# Redesigning a nanobody against a winged helix-turn-helix regulator

The target is a winged helix-turn-helix transcriptional regulator from Campylobacterales, or possibly one domain of it.

Target sequence: MEKLVQTAKILSDINRVKILGLMQREKELCVCEICDTLKLSQPLVSRHLKQMREADLVETSQSGKWVIYKLKPNNTIDCFLKELQKSIQELPQIISCQKI

Starting nanobody: QVQLQESGGGLVQPGGSLRLSCTASESISSIASVGWYRQISGKERELVARIYIRYDATDYSDSVKGRFTITRDNTKNTVYLQMNSLKRGDTAVYYCNALVRRRGGSKDIWGQGTQVTVSS

Co-folded model of the target and the binder:
């Protein structure tokens, strides 16, 4: 019961839902790609990703200074992600953040 | 259509070395990431190593850190996995994976796999 409520609270924020949609569509994203694509500040996106990670919705892998985020398998949100799939193409195209 | 061709598998004694190659049908600089996965018989496919092309960054599973090295050669459109100090537990089919950014979303492309067998 408590984990279901925690998950529902995470899914109630439009920016976290947009992040989930980008992750569903693109599979792997770094923080700066999310920031540039959604035009959100890095502190805000990092806070959202922390909350999503604490709710077991995303997982990370670290490579040097880069943290790569992916969806974590989670049966609780399967129906939500299926519904979200219908609108992920409305999200912006990824803006790469690689410095030259 | 991106296609991946693996090579370099084979039979090797414990402590030996092999180098796997994964050659892409298009420039790897246009691919988001390339990884090596392995499937040990009776188990699920697991990540071994991945290189994130745009970020020039690498990631390794804990079981291979210090023994395996993933590298790339853009001029040959090839990603290599250098496997040193091989153990019997490294016996598996090794698969190359490329994550390709496409209109409508990113897509995983898989090779057919190459067998690595470590036995005395």
């Amino acid at each position: 019961m408590e984990k279901l409520v925690q998950t529902a609270k995470i899914l109630s924020d439009i920016n976290r839902v947009k992040i989930l949609g980008l992750m569903q569509r693109e599979k792997e994203l770094c923080v700066c790609e999310i920031c540039d694509t959604l035009k959100l500040s890095q502190p805000l996106v990092s806070r959202h990703l922390k909350q999503m990670r604490e709710a077991d919705l995303v997982e990370t892998s670290q490579s040097g200074k880069w943290v790569i985020y992916k969806l974590k398998p989670n049966n609780t949100i399967d129906c939500f992600l299926k519904e979200l799939q219908k609108s992920i193409q409305e999200l912006p195209q990824i803006i790469s953040c690689q410095k030259i | 259509q991106v296609q991946l061709q693996e090579s370099g598998g084979g039979l090797v004694q414990p402590g030996g070395s092999l180098r796997l190659s994964c050659t892409a049908s298009e420039s790897i600089s246009s691919i988001a990431s390339v990884g090596w996965y392995r499937q040990i018989s009776g188990k699920e496919r697991e990540l071994v190593a991945r290189i994130y092309i745009r970020y020039d960054a690498t990631d390794y599973s804990d079981s291979v850190k210090g023994r395996f090295t993933i590298t790339r050669d853009n001029t040959k459109n090839t990603v290599y996995l250098q496997m040193n100090s091989l153990k019997r537990g490294d016996t598996a089919v090794y698969y190359c994976n490329a994550l390709v950014r496409r209109r409508g979303g990113s897509k995983d492309i898989w090779g057919q796999g190459t067998q690595v067998t470590v036995s005395s």

Every structure and binding effect described here is computed, and none is measured. Residues are numbered sequentially along each chain, without an antibody numbering scheme.

The nanobody starts out resting mainly on CDR2 and CDR3. In CDR2, Y52 and Y55 lie against the target's I68 and W66, while T58 and D59 hydrogen-bond to its S63 and S61. CDR3 covers the target's charged R25–E28 stretch, where the binder's R101 pairs with E26 and nearby E33, and its D108 with K27.

A script picks the replacements, each time altering the best design so far, called the parent sequence.

## Y52R and L99D

What happens with charges at CDR2 position 52 and CDR3 position 99?

Result: The design is predicted to bind far worse, and the parent sequence stays. Y52 had rested on the target's I68, and L99 on its K27 and E28. No reliable pose emerges, though aspartate may be repelled by that glutamate.

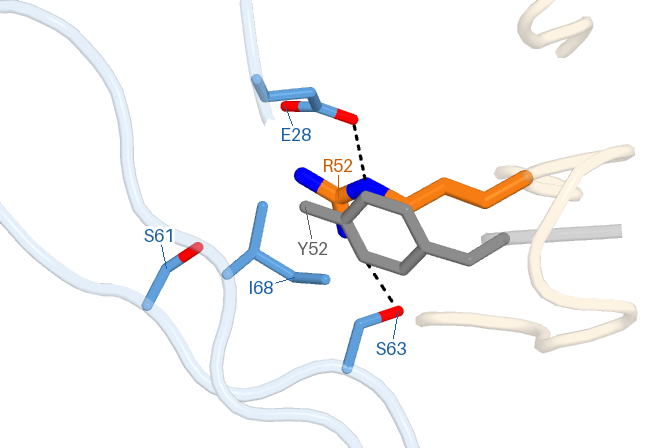
Y52R is shown with the old side chain gray, the new one orange, and target E28, S61, S63 and I68 blue. Only one of the repeated predictions is pictured each time, with dashes for its possible hydrogen bonds; the text follows the consensus of the predictions, so the two can differ.

## Y55L and D108Y

What if CDR2 gives up a tyrosine and CDR3 gains one?

Result: Binding is predicted to strengthen, and both replacements are carried forward. L55 keeps the target's W66 and C97 but lets go of its C30 and E33. Y108 trades a salt bridge with target K27 for packing on K27 and E28, plus a hydrogen bond to E28. That broader coverage may help, although either replacement could be responsible.

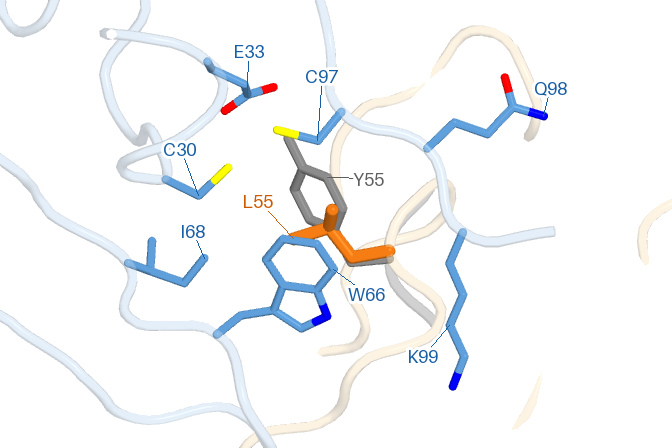
Y55L is shown near target C30, E33, W66 and C97.

## D59T and G104F

How do threonine in CDR2 and phenylalanine in CDR3 fare?

Result: Predicted binding is about the same, so neither is kept. D59 only grazed the target, whereas T59 bonds to its Q62 backbone and touches S63. F104 keeps glycine's backbone bond to target Q89 and adds packing there. The extra contacts bring no evident gain.

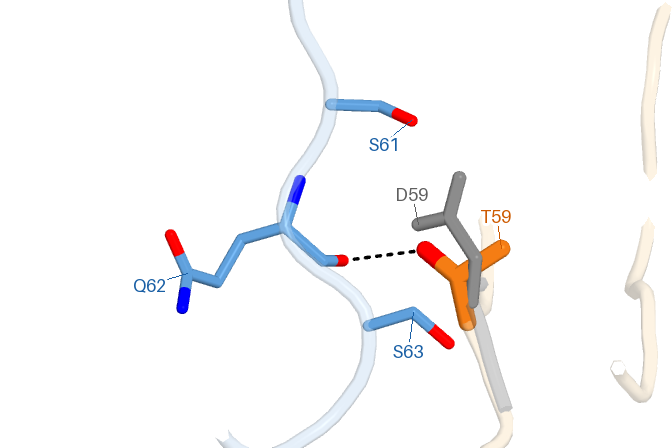
D59T is shown with target S61, Q62 and S63.

## A57W and Y108F

What follows from enlarging CDR2's A57 and removing Y108's hydroxyl?

Result: The pair is expected to reduce affinity sharply and is dropped. The design has no dependable pose. Tryptophan may crowd the target's S63 and W66, where alanine sat, and phenylalanine's ring cannot hydrogen-bond to its E28.

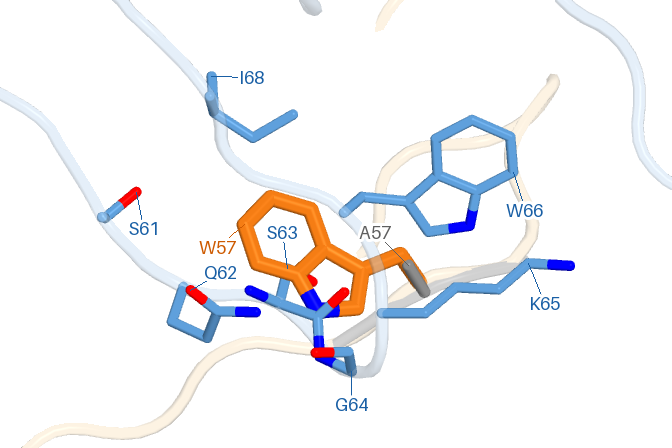
A57W is overlaid on the parent's pose near target S63, G64 and W66.

## L55V and S106R

What about a shorter side chain at 55 and a longer one at CDR3 position 106?

Result: Binding is predicted to weaken greatly, and both are discarded. L55 had touched the target's W66 and C97, while S106 bonded to its R25 backbone and E26. With no trustworthy pose, the cause is unresolved.

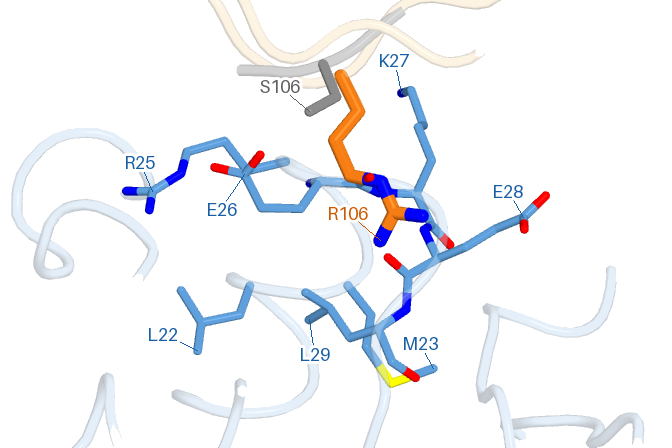
S106R is overlaid on the parent's pose near target R25, E26 and K27.

## R50L and S106R

How does the same arginine fare alongside leucine at CDR2 position 50?

Result: This design is also predicted to bind far worse and is not kept. Again no pose is reliable. R50 hardly reached the target's E28 in the parent sequence, which casts suspicion on the loss of S106.

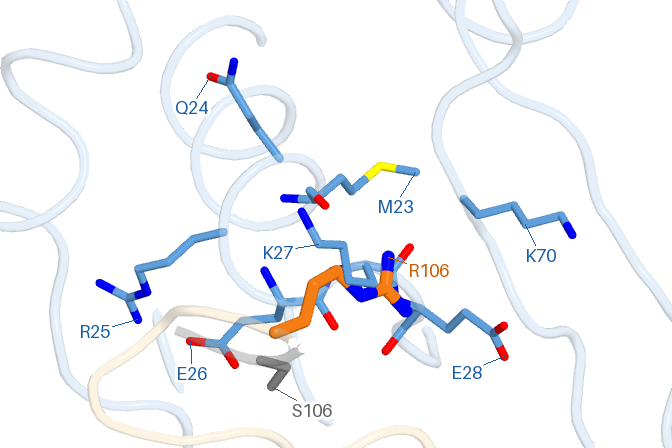
S106R is laid onto the parent's pose beside target R25, E26 and E28.

## I31F and R102L

What do phenylalanine in CDR1 and leucine in CDR3 do?

Result: They are expected to enhance affinity, and both join the parent sequence. Neither position touches the target steadily before or after, so contacts do not explain the gain.

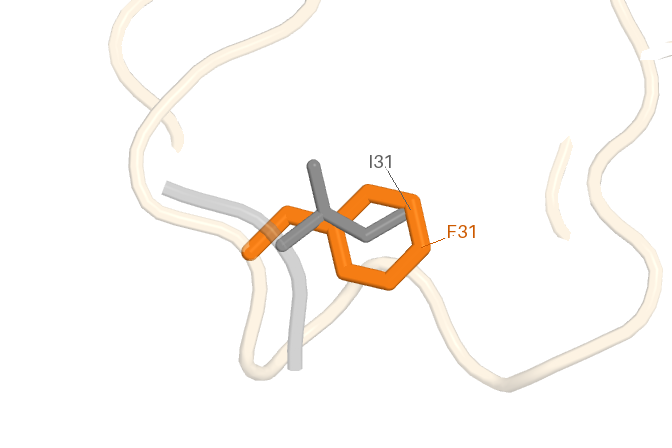
I31F is shown with no target residue close enough to draw.

## A57Y and Y108N

What if position 57 gains a tyrosine while 108 loses one?

Result: A large weakening of binding is predicted, so the parent sequence stands. Y57 adds contact with the target's W66 and a bond to its G64 backbone. However, N108 merely brushes target K27, and Y52 loses its bond to target E28. Poorer coverage of those two residues may outweigh the additions.

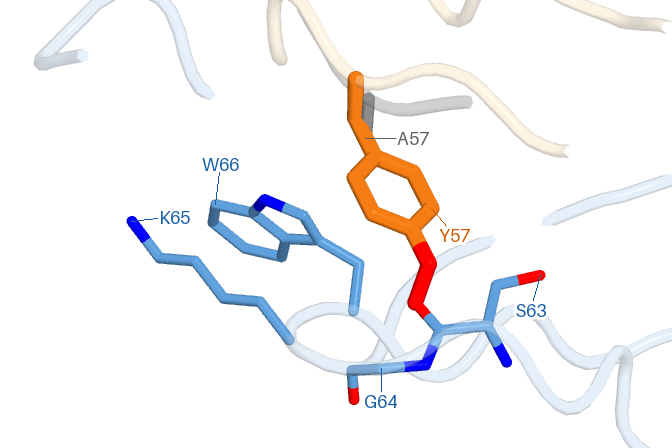
A57Y is shown with target S63, G64, K65 and W66.

## Y52R and L55Y

How does CDR2 respond to arginine at 52 with tyrosine back at 55?

Result: The design is predicted to bind worse and is set aside. R52 turns the hydrogen bond with target E28 into a salt bridge, and Y55 reaches the target's C30, E33 and I68. Meanwhile A57 and T58 lose target S63, and R101 loses the target's E26 backbone. The new contacts seem to come at their neighbours' expense.

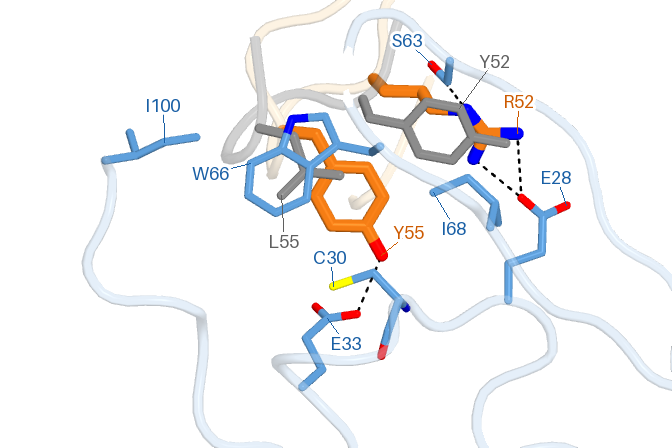
L55Y and Y52R are shown among target E28, C30, E33, S63, W66 and I68.

## T58D and S106R

What comes of an acid in CDR2 and a base in CDR3?

Result: Affinity is expected to fall steeply, and neither is retained. D58 keeps the backbone bond to target S63, and R106 forms a salt bridge with target E26. Yet R101 loses that glutamate's backbone and Y52 loses its bond to target E28, suggesting that the long arginine disturbs the fit.

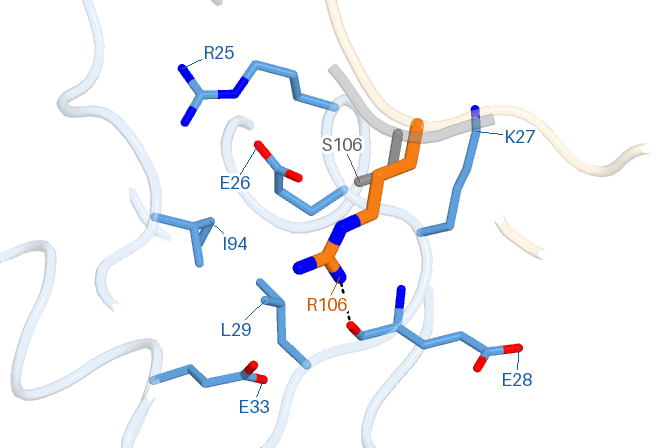
S106R is shown with target R25, E26, K27 and E28.

## Y52K and G105N

How do lysine at 52 and asparagine at CDR3 position 105 compare with the parent sequence?

Result: They are predicted to weaken binding greatly and are dropped. K52 pairs with the target's E28 but leaves its I68. N105 bonds to target K27, where glycine made almost no contact. L55, A57 and T58 all lose contacts, so added charge pairing apparently does not make up for a shifted CDR2.

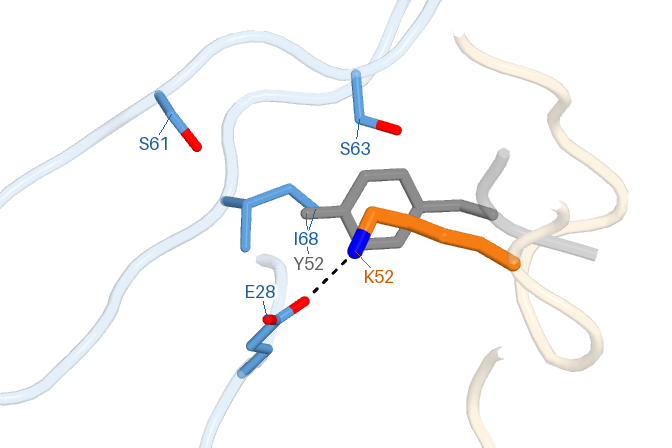
Y52K is shown with target E28, S61, S63 and I68.

## L55R and L99T

What if two interface leucines become polar?

Result: The design is predicted to bind much worse, leaving the parent sequence in place. R55 keeps target W66 but loses C97. T99 bonds to target E28 and leaves K27, while Y52 and Y108 both lose their bonds to E28. Threonine may compete with them for the glutamate.

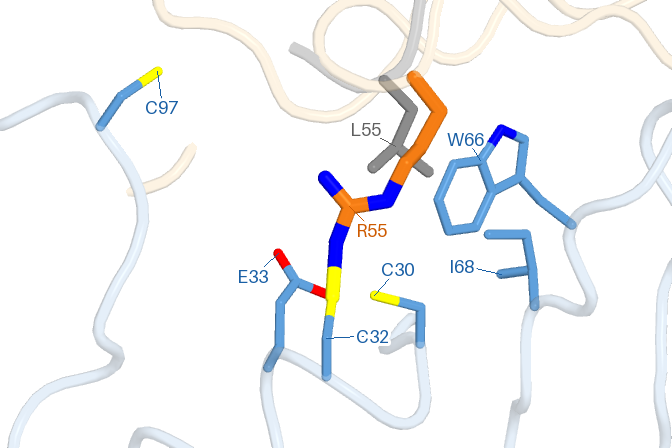
L55R is shown near target C30, E33, W66 and C97.

## L99Y and Y108Q

What happens when CDR3's tyrosine moves to 99, with glutamine at 108?

Result: A large reduction in affinity is expected, and the pair is discarded. Both original residues lay against the target's K27 and E28. The design yields no credible pose, perhaps because that shared surface changes shape.

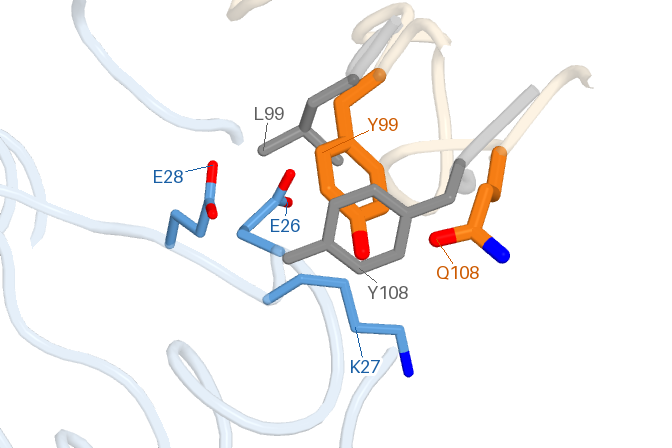
L99Y and Y108Q are shown with target E26, K27 and E28.

## L99G and Y108K

What about glycine and lysine at those positions?

Result: Binding is predicted to be far weaker, so neither is kept. No pose is dependable. Glycine removes the side chain that covered the target's K27 and E28, and lysine may be repelled by that K27.

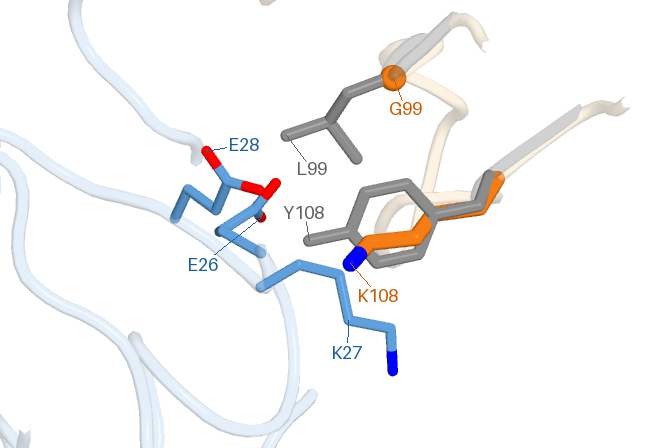
Y108K and L99G are overlaid on the parent's pose at target E26, K27 and E28.

## L99V and R101Q

How does CDR3 fare with valine at 99 and glutamine at 101?

Result: It is predicted to bind far worse, and the parent sequence remains. No reliable pose is found. Neutral glutamine cannot reproduce R101's salt bridges to the target's E26 and E33, and valine has less reach than leucine toward its K27 and E28.

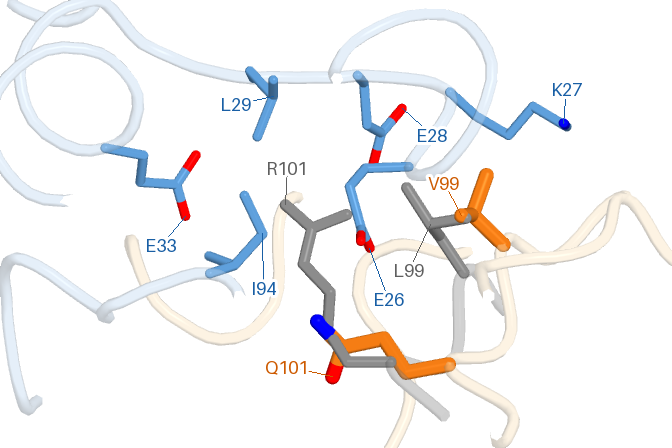
L99V and R101Q are shown near target E26, K27, E28 and E33.

## G104I and S106L

What do two hydrophobic side chains do in CDR3?

Result: They are expected to reduce affinity greatly and are not adopted. Backbone bonds to the target's Q89 and R25 survive, but leucine lacks serine's hydrogen bond to its E26. R101 also loses its bond to that residue's backbone, hinting at crowding.

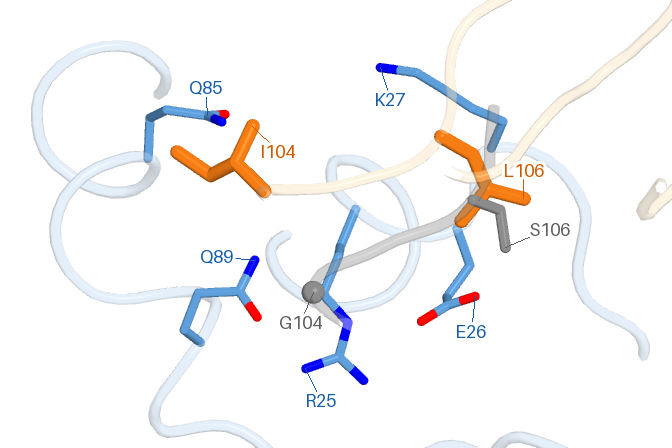
S106L and G104I are shown with target R25, E26 and Q89.

## L55I and S106Y

What changes with isoleucine at 55 and tyrosine at 106?

Result: The design is predicted to bind far worse and is dropped. I55 holds target W66 but loses C97. Y106 rests on target E26 without serine's hydrogen bond, and R101 and Y52 again lose bonds to the target. Position 106 appears to need a small side chain.

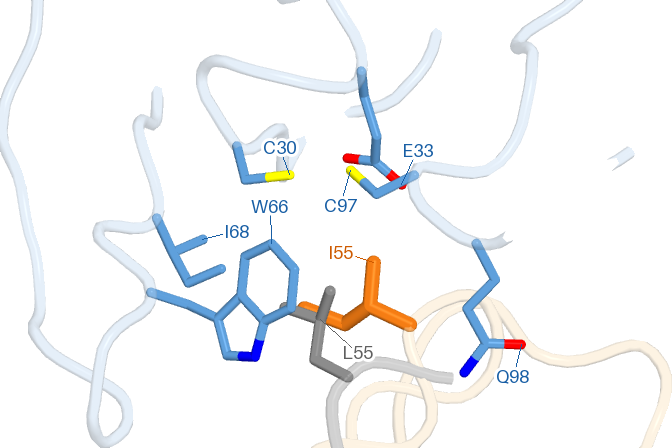
L55I is shown near target C30, W66, I68 and C97.

## A32V and A57T

What if one alanine in CDR1 and another in CDR2 become branched?

Result: Binding is predicted to strengthen, and both enter the parent sequence. Position 32 makes no steady contact either way. Alanine at 57 only touched target S63, whereas T57 also hydrogen-bonds to it and packs on G64. D59 now bonds to that serine too, T58 lets it go, and L55 shifts from target C97 to C30. A compact hydroxyl plausibly suits this site, though V32 may contribute.

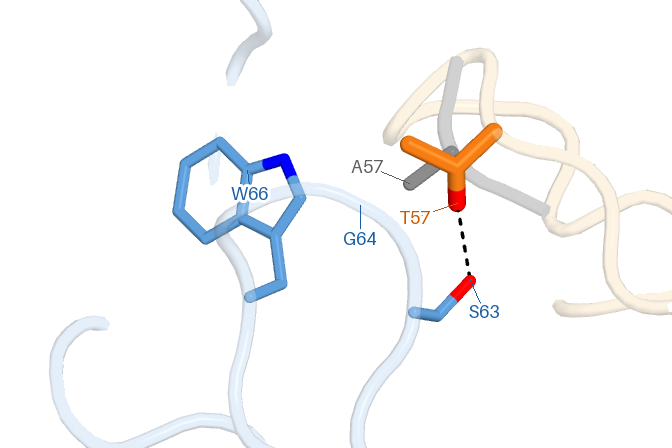
A57T is shown with target S63, G64 and W66.

## L55Y and Y108D

What happens when positions 55 and 108 revert to their starting residues?

Result: The reversal is expected to reduce affinity and is not kept. Y55 adds contact with target I68, while D108 regains the salt bridge to target K27 but gives up E28. The binder's D56 also loses its salt bridge to target K99. The comparison supports L55 and Y108 as a pair without separating them.

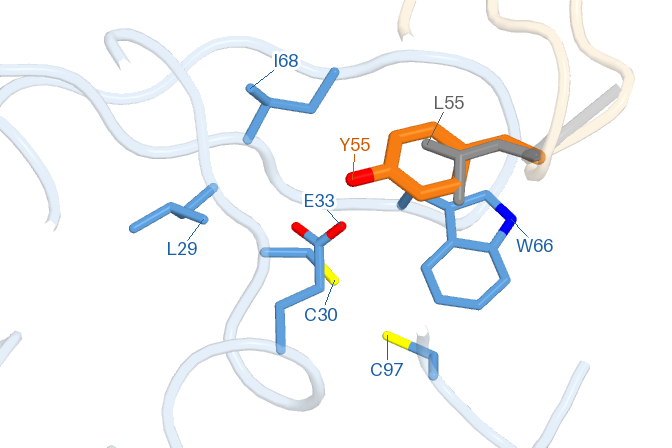
L55Y is shown near target C30, E33, W66 and I68.

## The final design

The best design carries I31F, A32V, Y55L, A57T, R102L and D108Y. It is predicted to bind far better than the starting nanobody, with a confidently modelled interface.

Final sequence: QVQLQESGGGLVQPGGSLRLSCTASESISSFVSVGWYRQISGKERELVARIYIRLDTTDYSDSVKGRFTITRDNTKNTVYLQMNSLKRGDTAVYYCNALVRLRGGSKYIWGQGTQVTVSS

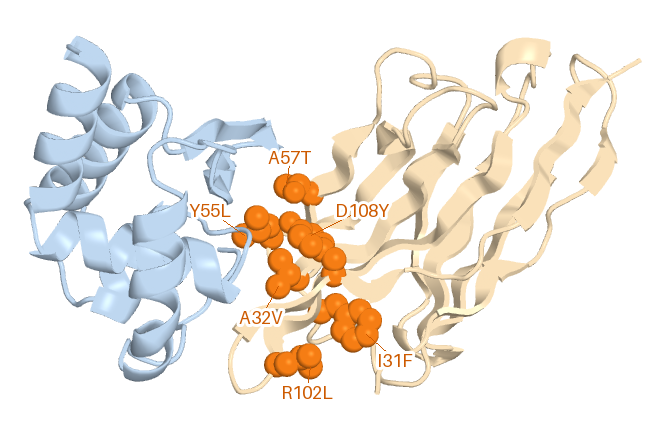
The final complex shows the target in pale blue, the binder in pale orange and the changed side chains as orange spheres.

## What this target wants

Because replacements came in pairs, preferences at single positions are inferences.

In CDR3, the predictions favor leucine at 99 and tyrosine at 108 covering the target's K27 and E28. They also favor arginine at 101 to pair with its E26 and E33, and a small serine at 106 bonding to its R25 backbone and E26.

In CDR2, they favor tyrosine at 52, which both hydrogen-bonds to target E28 and packs on I68, and leucine at 55 against target C30 and W66. Threonine at 57 and aspartate at 59 bond to target S63, while aspartate at 56 pairs with target K99.

The predictions disfavor bulk at 57 or 106, positive charge at 52, and replacing L99, R101 or Y108. New salt bridges and extra contacts bring no predicted gain in designs where the surrounding network gives way.